Scientist: The target is a START-like domain-containing protein from Bacteroidales.

Target sequence: MTKEKFHIEYDMRNTPVAMLWSYISTAYGLKEWFADNARQTGKEVVLDWNGVEQTVQIVAIRTDKFVRYHWAEENDKSYFELRISQSELTDGTMLTVTDFAEPDDVEEAKDLWNYQIETLQRILGCV

Starting nanobody, numbered sequentially along the chain: EVQLVESGGGLVQAGGSLRLSCVASGIGSILLVAAWYRQPPGNERDWVATIVGTLKTYADSVKGRFTVSRDNAKNTLYLQMNSLEPEDTATYYCWDILRNIWGQGTLVTVSS

Backbone model:
């Protein structure tokens, strides 16, 4: 079954790029908003929620620009991507999420990202 | 506080289908990281399926027959069970992993 690629843009306000980068690209950052705990070995990040572990693999990364993660359990080439950019209109920091989901799941996937990014925004003082 | 209530269990003949529901209630009740487990009579609780964001994973024994899904508007986790076999007989529990909260369970009995 073919997954659909989708994008969501989030306004991160005046968050410094380096700060946002540290939260999206490291286990130390991810454990603050994406998982209860995280540890990294090489290109693998093991995410933990109450003892339930899932592994993501870093498949592409460019410091202060973007990171792509692949769920190790997925047998396809799908990924999710967290990309930092600056708004030309406001010079504010933007975060773009790219992900893949089956067409019937896309709206649910967007709702889940909205929930998680809201947590990140609260931590960073964007809300 | 968040509470989980499973429903949809019952008696079904082998080859049949059931859909279980797990409704989360309370403030902040979205089921971001959740799972289904089952406890066959006289046995330990076995993992059935997990949903983490958009990632869905299944035990080998149910793969291809069971599907986990959610409806965020209703704060509900579903387990669609097809091609049921007598060995699927168990009490089925949903688990909000993030909050470490279990539901009370719903009994599924599959007759031969």
């Amino acid at each position: 079954m073919t997954k659909e690629k989708f994008h969501i843009e989030y306004d991160m306000r005046n968050t410094p790029v380096a700060m946002l980068w540290s939260y999206i690209s490291t286990a130390y950052g991810l454990k603050e908003w994406f998982a209860d705990n995280a540890r990294q070995t090489g290109k693998e990040v093991v995410l933990d929620w109450n003892g339930v572990e899932q592994t993501v693999q870093i498949v592409a990364i460019r410091t202060d620009k973007f990171v792509r993660y692949h769920w190790a359990e997925e047998n396809d080439k799908s990924y999710f991507e967290l990309r930092i950019s600056q708004s030309e209109l406001t010079d504010g920091t933007m975060l773009t999420v790219t992900d893949f989901a089956e067409p019937d799941d896309v709206e649910e996937a967007k709702d889940l990202w909205n929930y998680q990014i809201e947590t990140l925004q609260r931590i960073l003082g964007c809300v | 506080e968040v509470q989980l209530v499973e429903s949809g269990g019952g008696l079904v003949q082998a080859g049949g289908s059931l859909r279980l529901s797990c409704v989360a209630s309370g403030i902040g009740s979205i089921l971001l990281v959740a799972a289904w487990y089952r406890q066959p009579p006289g046995n330990e609780r076995d993992w059935v399926a997990t949903i983490v964001g958009t990632l869905k994973t299944y035990a080998d024994s149910v793969k291809g027959r069971f599907t986990v899904s959610r409806d965020n508007a209703k704060n509900t986790l579903y387990l669609q069970m097809n091609s049921l076999e007598p060995e699927d007989t168990a009490t089925y529990y949903c688990w909000d992993i993030l909050r470490n909260i279990w539901g009370q369970g719903t009994l599924v009995t599959v007759s031969s």

Colleague: All structures and outcomes here reflect a prediction model's view of the interface, not laboratory measurement.

Scientist: The first step is I97Q in CDR3. Ile97 packs against the target's Trp49, Asn50 and Val52, with a backbone hydrogen bond to Asn50. What happens?

Colleague: It ranks worse. Gln97 keeps that bond and adds one to the backbone of Trp49, but packs only against the target's Val52. The polar contact probably cannot repay the lost hydrophobic packing.

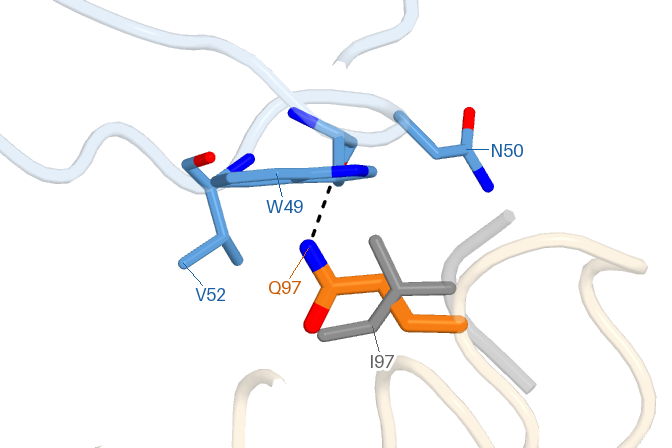
I97Q beside the target's Trp49, Asn50 and Val52, with the old side chain gray, the new one orange and target residues blue. Only one of the repeated predictions is pictured each time, with dashes for its possible hydrogen bonds; a bond that most other predictions lack is treated as absent in the text.

Scientist: What about I30L with G53M? Ile30 in CDR1 lies against the target's Leu112 and Tyr115, while Gly53 in CDR2 just grazes Leu112.

Colleague: The modelled interface improves, and this becomes the parent sequence. Leu30 keeps the same partners, while Met53 reaches the target's Phe34, Trp49, Trp71 and Gln116. Methionine plausibly fills an aromatic hollow that glycine leaves empty, though this step cannot separate the mutations.

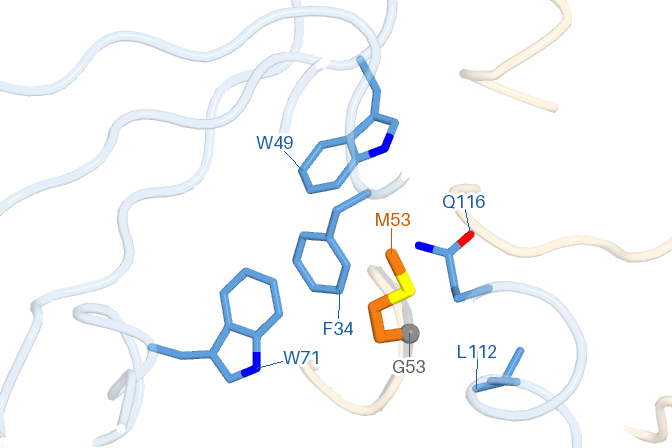
G53M with the target's Phe34, Trp49, Trp71, Leu112 and Gln116.

Scientist: Next come L30E and L55Y. Leu30 touches the target's Leu112 and Tyr115, and Leu55 in CDR2 rests on its Gln54, Trp71, Glu73 and Glu74.

Colleague: The pair is inferior by the score. Glu30 only brushes Tyr115, and Tyr55 loses Glu73. A charge may suit that largely nonpolar helix patch poorly, but either mutation could be responsible.

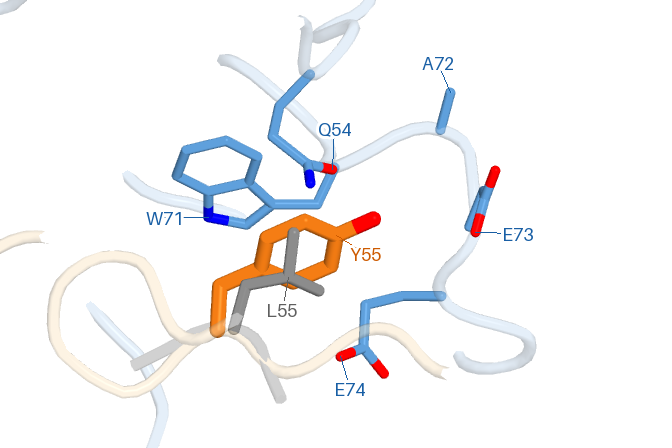
L55Y near the target's Gln54, Trp71, Glu73 and Glu74.

Scientist: And N100D in CDR3? Asn100 packs against the target's Asn50 and hydrogen-bonds to it.

Colleague: The ranking is essentially unchanged, so the parent sequence stays. Asp100 hardly touches Asn50, suggesting that this bond contributes little.

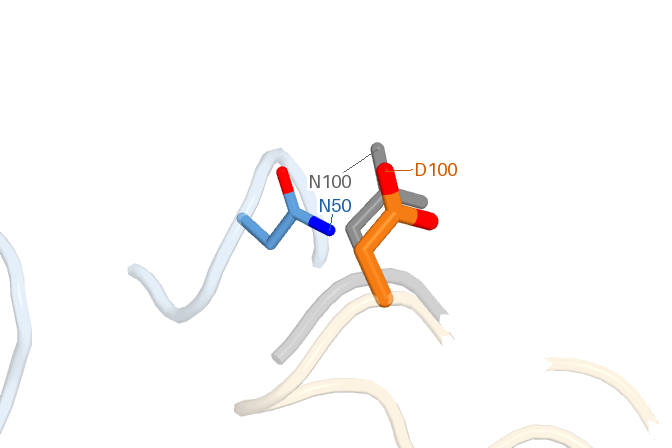
N100D beside the target's Asn50.

Scientist: Suppose we combine L30I and V52I? Leu30 meets the target's Leu112 and Tyr115, and the binder's Val52, in CDR2, meets Trp49 and Trp71.

Colleague: They come out about level and are not kept. Ile30 has the same partners, and Ile52 holds Trp49 while trading Trp71 for Gln54. Both swaps preserve branched hydrocarbon side chains, which may explain the tolerance.

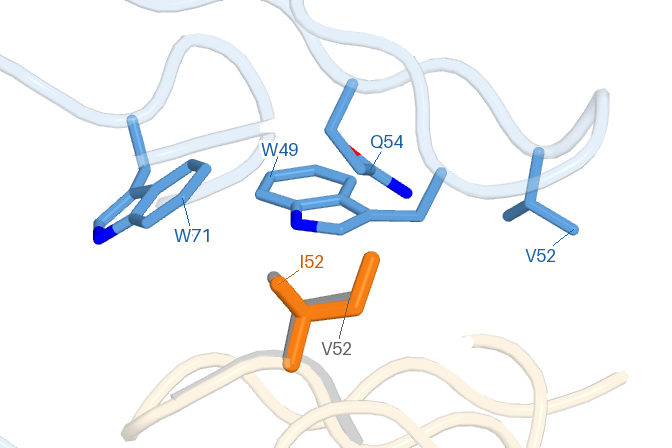
V52I among the target's Trp49, Val52, Gln54 and Trp71.

Scientist: How does L55D fare, given Leu55's packing against the target's Gln54, Trp71, Glu73 and Glu74?

Colleague: The modelled interface deteriorates sharply. Asp55 packs only on Trp71 and puts a negative charge near Glu74. Repulsion and lost nonpolar surface probably both hurt.

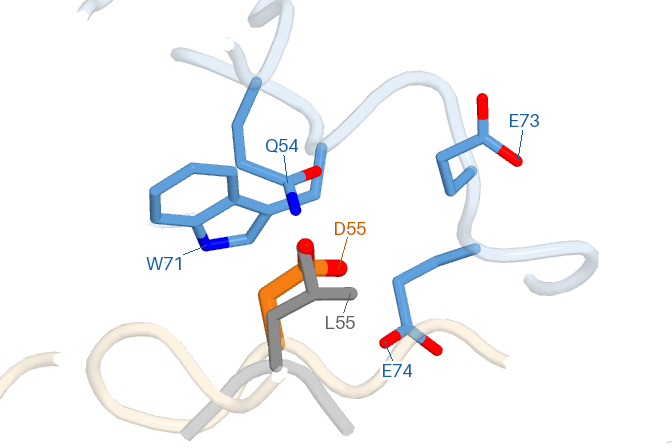
L55D with the target's Gln54, Trp71, Glu73 and Glu74.

Scientist: What about L30I alone, where Leu30 contacts the target's Leu112 and Tyr115?

Colleague: It makes no real difference, and Leu30 stays. Ile30 touches the same residues. Since this undoes one mutation of the earlier pair without cost, G53M appears to account for that gain.

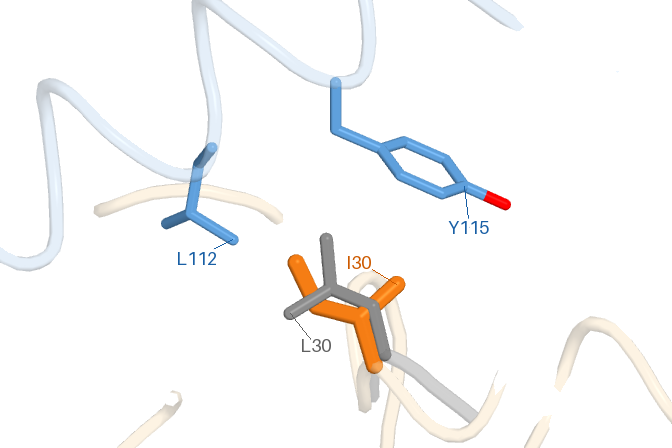
L30I against the target's Leu112 and Tyr115.

Scientist: Then M53W. Met53 sits among the target's Phe34, Trp49, Trp71 and Gln116.

Colleague: That ranks worse. Trp53 gains Leu112 and Trp113 but loses Trp49. Elsewhere, the binder's Leu32 leaves Tyr115 and its Asn100 leaves Asn50. The rigid ring may be too bulky to fit without displacing other contacts.

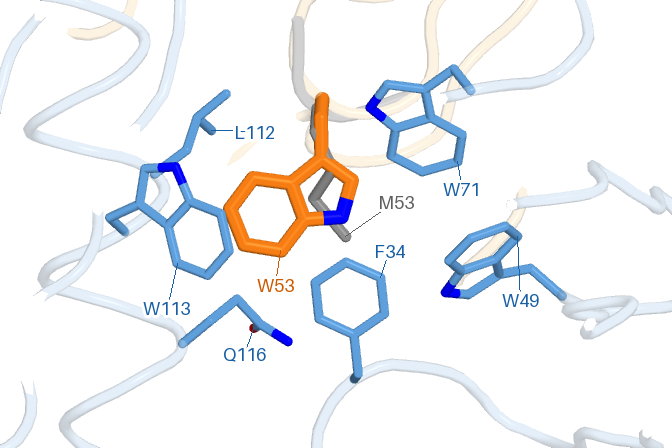
M53W amid the target's Phe34, Trp49, Trp71, Leu112, Trp113 and Gln116.

Scientist: Take L32I with L55K. Leu32 in CDR1 lies on the target's Leu112, Tyr115 and Gln116, and Leu55 on its Gln54, Trp71, Glu73 and Glu74.

Colleague: By the score, the combination is inferior. Ile32 keeps its partners, and Lys55 forms salt bridges with Glu73 and Glu74 but no longer packs on Gln54. The binder's Met53 also loses Phe34. Exposed salt bridges may not offset disturbed packing, although neither mutation is tested alone.

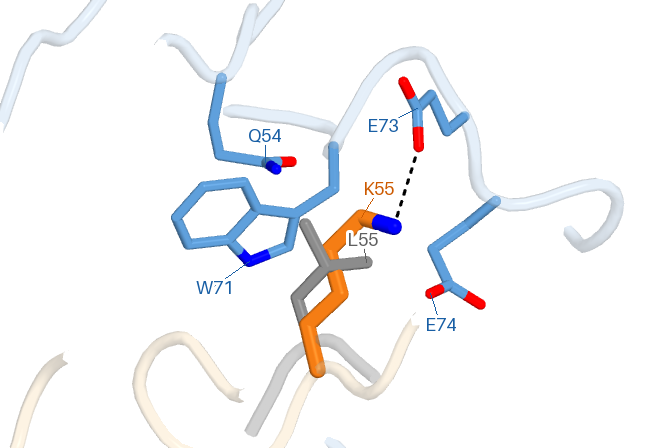
L55K near the target's Gln54, Trp71, Glu73 and Glu74.

Scientist: What does V52H do? The binder's Val52 packs against the target's Trp49 and Trp71.

Colleague: It ranks far worse. His52 still touches both tryptophans, but the neighbouring Met53 loses the target's Phe34. A larger, polar ring probably fits badly in this hydrophobic spot.

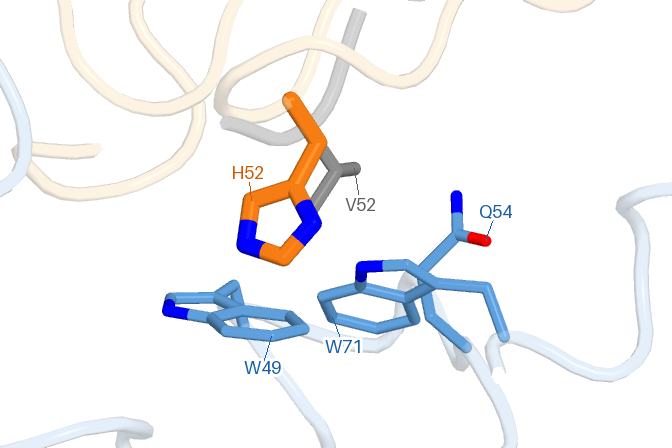
V52H beside the target's Trp49, Gln54 and Trp71.

Scientist: And T54F in CDR2, where Thr54 touches Ala109 on the target's helix?

Colleague: The modelled interface deteriorates badly. Phe54 adds Leu112 and Trp113, while the binder's framework Asn72 loses a hydrogen bond to Glu108. The extra contacts may reflect crowding in a space suited to a small residue.

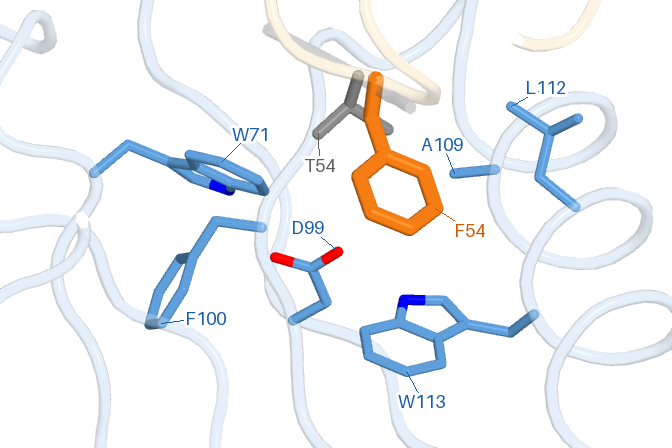
T54F near the target's Trp71, Asp99, Ala109, Leu112 and Trp113.

Scientist: Now L31F in CDR1. Leu31 has no steady contact with the target.

Colleague: This is superior by the score and joins the parent sequence. Phe31 merely grazes the target's Leu112. The binder's Arg70 gains a salt bridge to Glu108, but that also appears in steps that bring no improvement. The contacts leave the gain unexplained, though the ring might support the loop's shape.

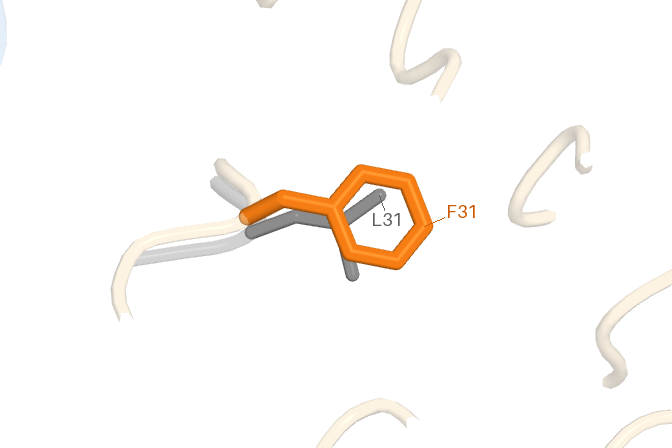
L31F, with no target residue close enough to draw.

Scientist: How about S29Y in the same loop? Ser29 also lacks a steady target contact.

Colleague: It ranks better, so Tyr29 is carried forward. It has no steady contact either, but the binder's Leu30 shifts from the target's Leu112 to Asp111, Met53 gains Leu112, and the Arg70 salt bridge disappears. Any benefit is probably indirect, through how the loops settle.

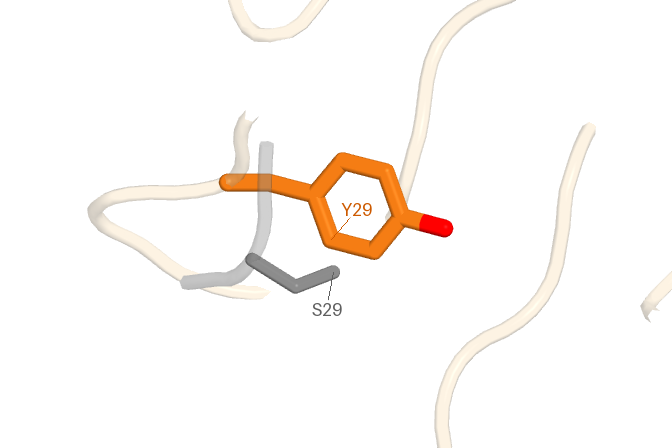
S29Y, with no target residue near enough to show.

Scientist: Next is L30P, with Leu30 now resting on the target's Asp111 and Tyr115.

Colleague: The modelled interface deteriorates. Pro30 retains only Tyr115, and the binder's Asn72 loses hydrogen bonds to Asp111 and the backbone of Glu108. Proline's short reach and constrained backbone may unsettle this edge.

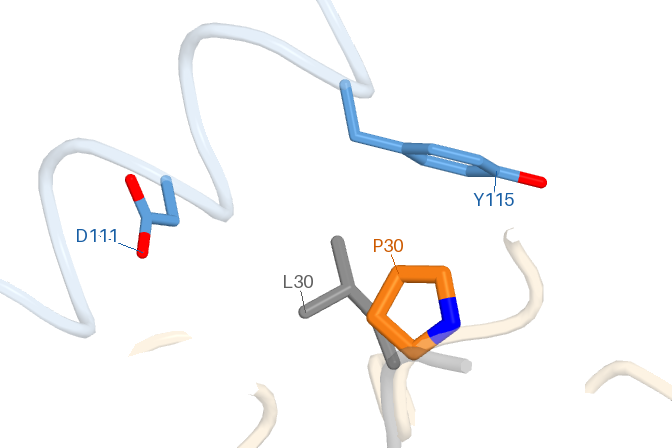
L30P beside the target's Asp111 and Tyr115.

Scientist: What of M53V? Met53 now contacts the target's Phe34, Trp71, Leu112, Trp113 and Gln116.

Colleague: Valine ranks worse. It loses Trp113 and only skims the others. Taken with glycine and tryptophan, this suggests the hollow needs both length and flexibility.

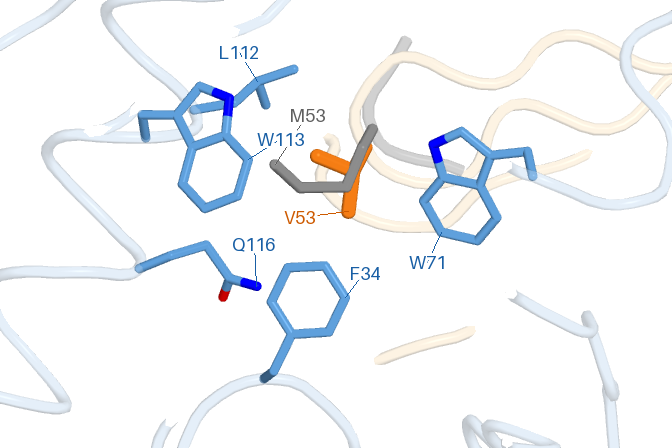
M53V among the target's Phe34, Trp71, Leu112, Trp113 and Gln116.

Scientist: And L32F, where Leu32 packs against the target's Leu112, Tyr115 and Gln116?

Colleague: The result is about even, and Leu32 remains. Phe32 keeps those partners, while the binder's Met53 loses Leu112, Trp113 and Gln116. The ring may simply take over some of methionine's packing.

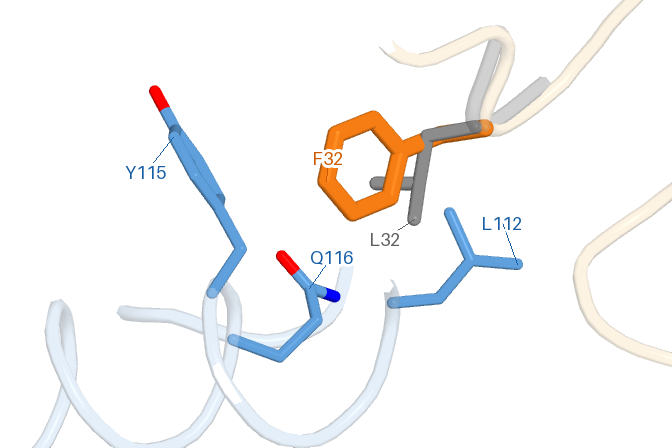
L32F against the target's Leu112, Tyr115 and Gln116.

Scientist: Consider T57H in CDR2. Thr57 leans on the target's Glu73.

Colleague: It is inferior by the score. His57 packs against and hydrogen-bonds to both Gln54 and Glu73, but the binder's Val52 loses Trp71, and Met53 exchanges Leu112 and Trp113 for Trp49. Bonds at the rim may come at the expense of central packing.

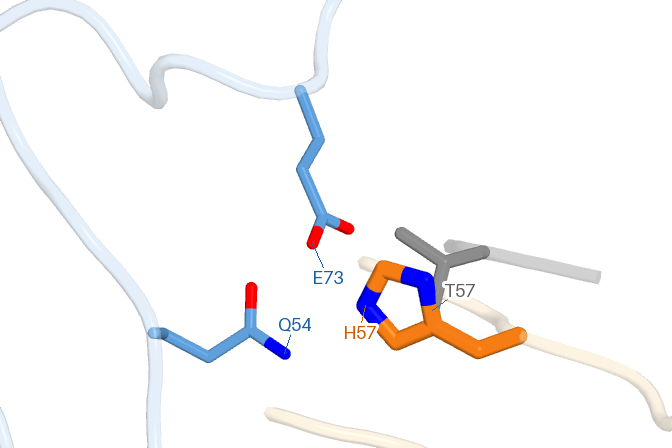
T57H with the target's Gln54 and Glu73.

Scientist: What about L55P with N100L? Leu55 covers the target's Gln54, Trp71, Glu73 and Glu74, while Asn100 now only brushes its Asn50.

Colleague: Together they rank worse. Leu100 packs on Asn50, but Pro55 keeps only Trp71, and the binder's Thr54 loses Ala109. Proline may distort CDR2, though the effects cannot be separated.

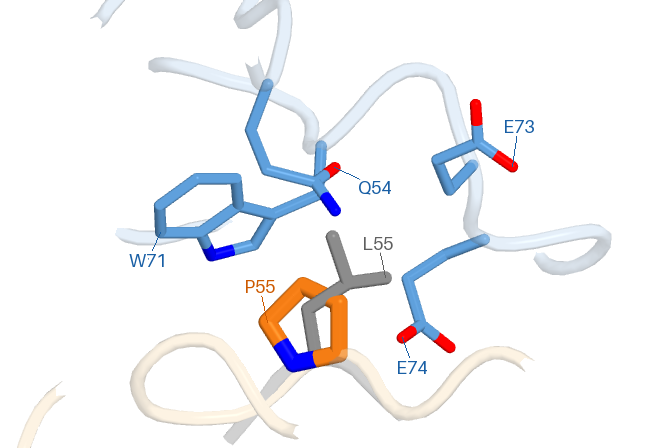
L55P near the target's Gln54, Trp71, Glu73 and Glu74.

Scientist: And L32S with V52L? Leu32 meets the target's Leu112, Tyr115 and Gln116, and the binder's Val52 meets Trp49, Gln54 and Trp71.

Colleague: The modelled interface deteriorates greatly. Ser32 barely reaches Leu112. Leu52 keeps its partners, but the binder's Met53 loses Phe34. Stripping hydrophobic cover from the helix is a likely cause, though leucine's shape at 52 could contribute.

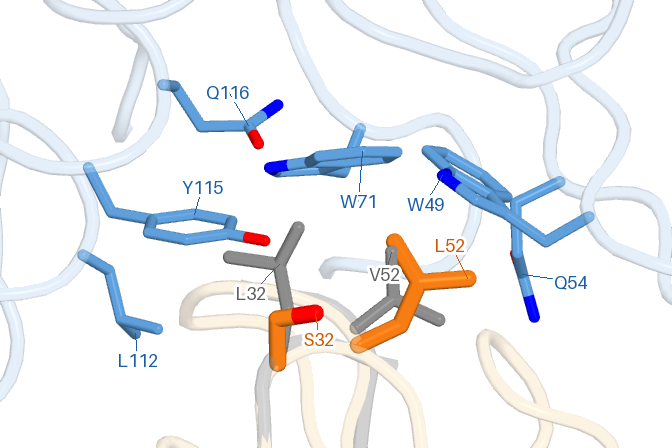
V52L and L32S with the target's Trp49, Gln54, Trp71, Leu112, Tyr115 and Gln116.

Scientist: Which design is best overall?

Colleague: The one carrying S29Y, I30L, L31F and G53M. It ranks far better than the start and has a confidently predicted interface, although real binding is unknown.

Its sequence is: EVQLVESGGGLVQAGGSLRLSCVASGIGYLFLVAAWYRQPPGNERDWVATIVMTLKTYADSVKGRFTVSRDNAKNTLYLQMNSLEPEDTATYYCWDILRNIWGQGTLVTVSS

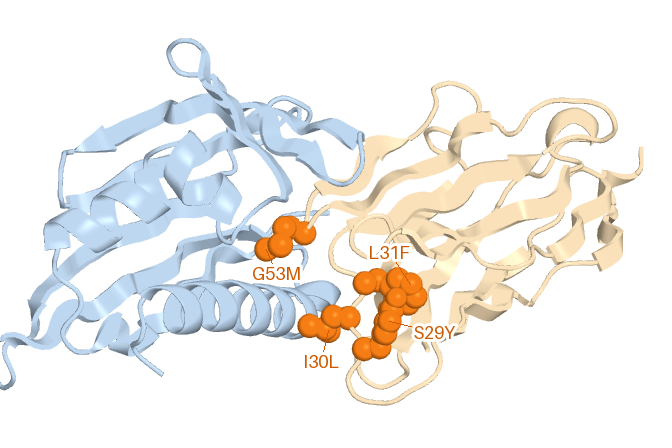
The whole final complex, with the target pale blue, the binder pale orange and the side chains that differ from the start as orange spheres.

Scientist: So what does this target want from a binder?

Colleague: The predictions favor hydrophobic packing across the target's Phe34, Trp49 and Trp71 and its helix face of Leu112, Trp113, Tyr115 and Gln116. Binder position 53 spans these surfaces and does best with a long, flexible methionine. Beside it, they favor valine or isoleucine at 52, a small residue such as threonine at 54, and leucine at 55.

Against the helix, leucine or isoleucine suits binder position 30, and leucine or phenylalanine suits 32. Isoleucine at 97 covers the target's Trp49 and Val52. Aromatics at 29 and 31 help, apparently indirectly. At the edges, the binder's Lys56 pairs with Asp105 and its Asn72 hydrogen-bonds to the helix, though neither is tested by mutation.

The predictions argue against bulky rings at binder positions 52 to 54, a short side chain at 53, negative charge at 55 beside the target's Glu74, and proline at 30. They also disfavor trading snug hydrophobic packing for extra polar contacts, as with glutamine at 97 or histidine at 57.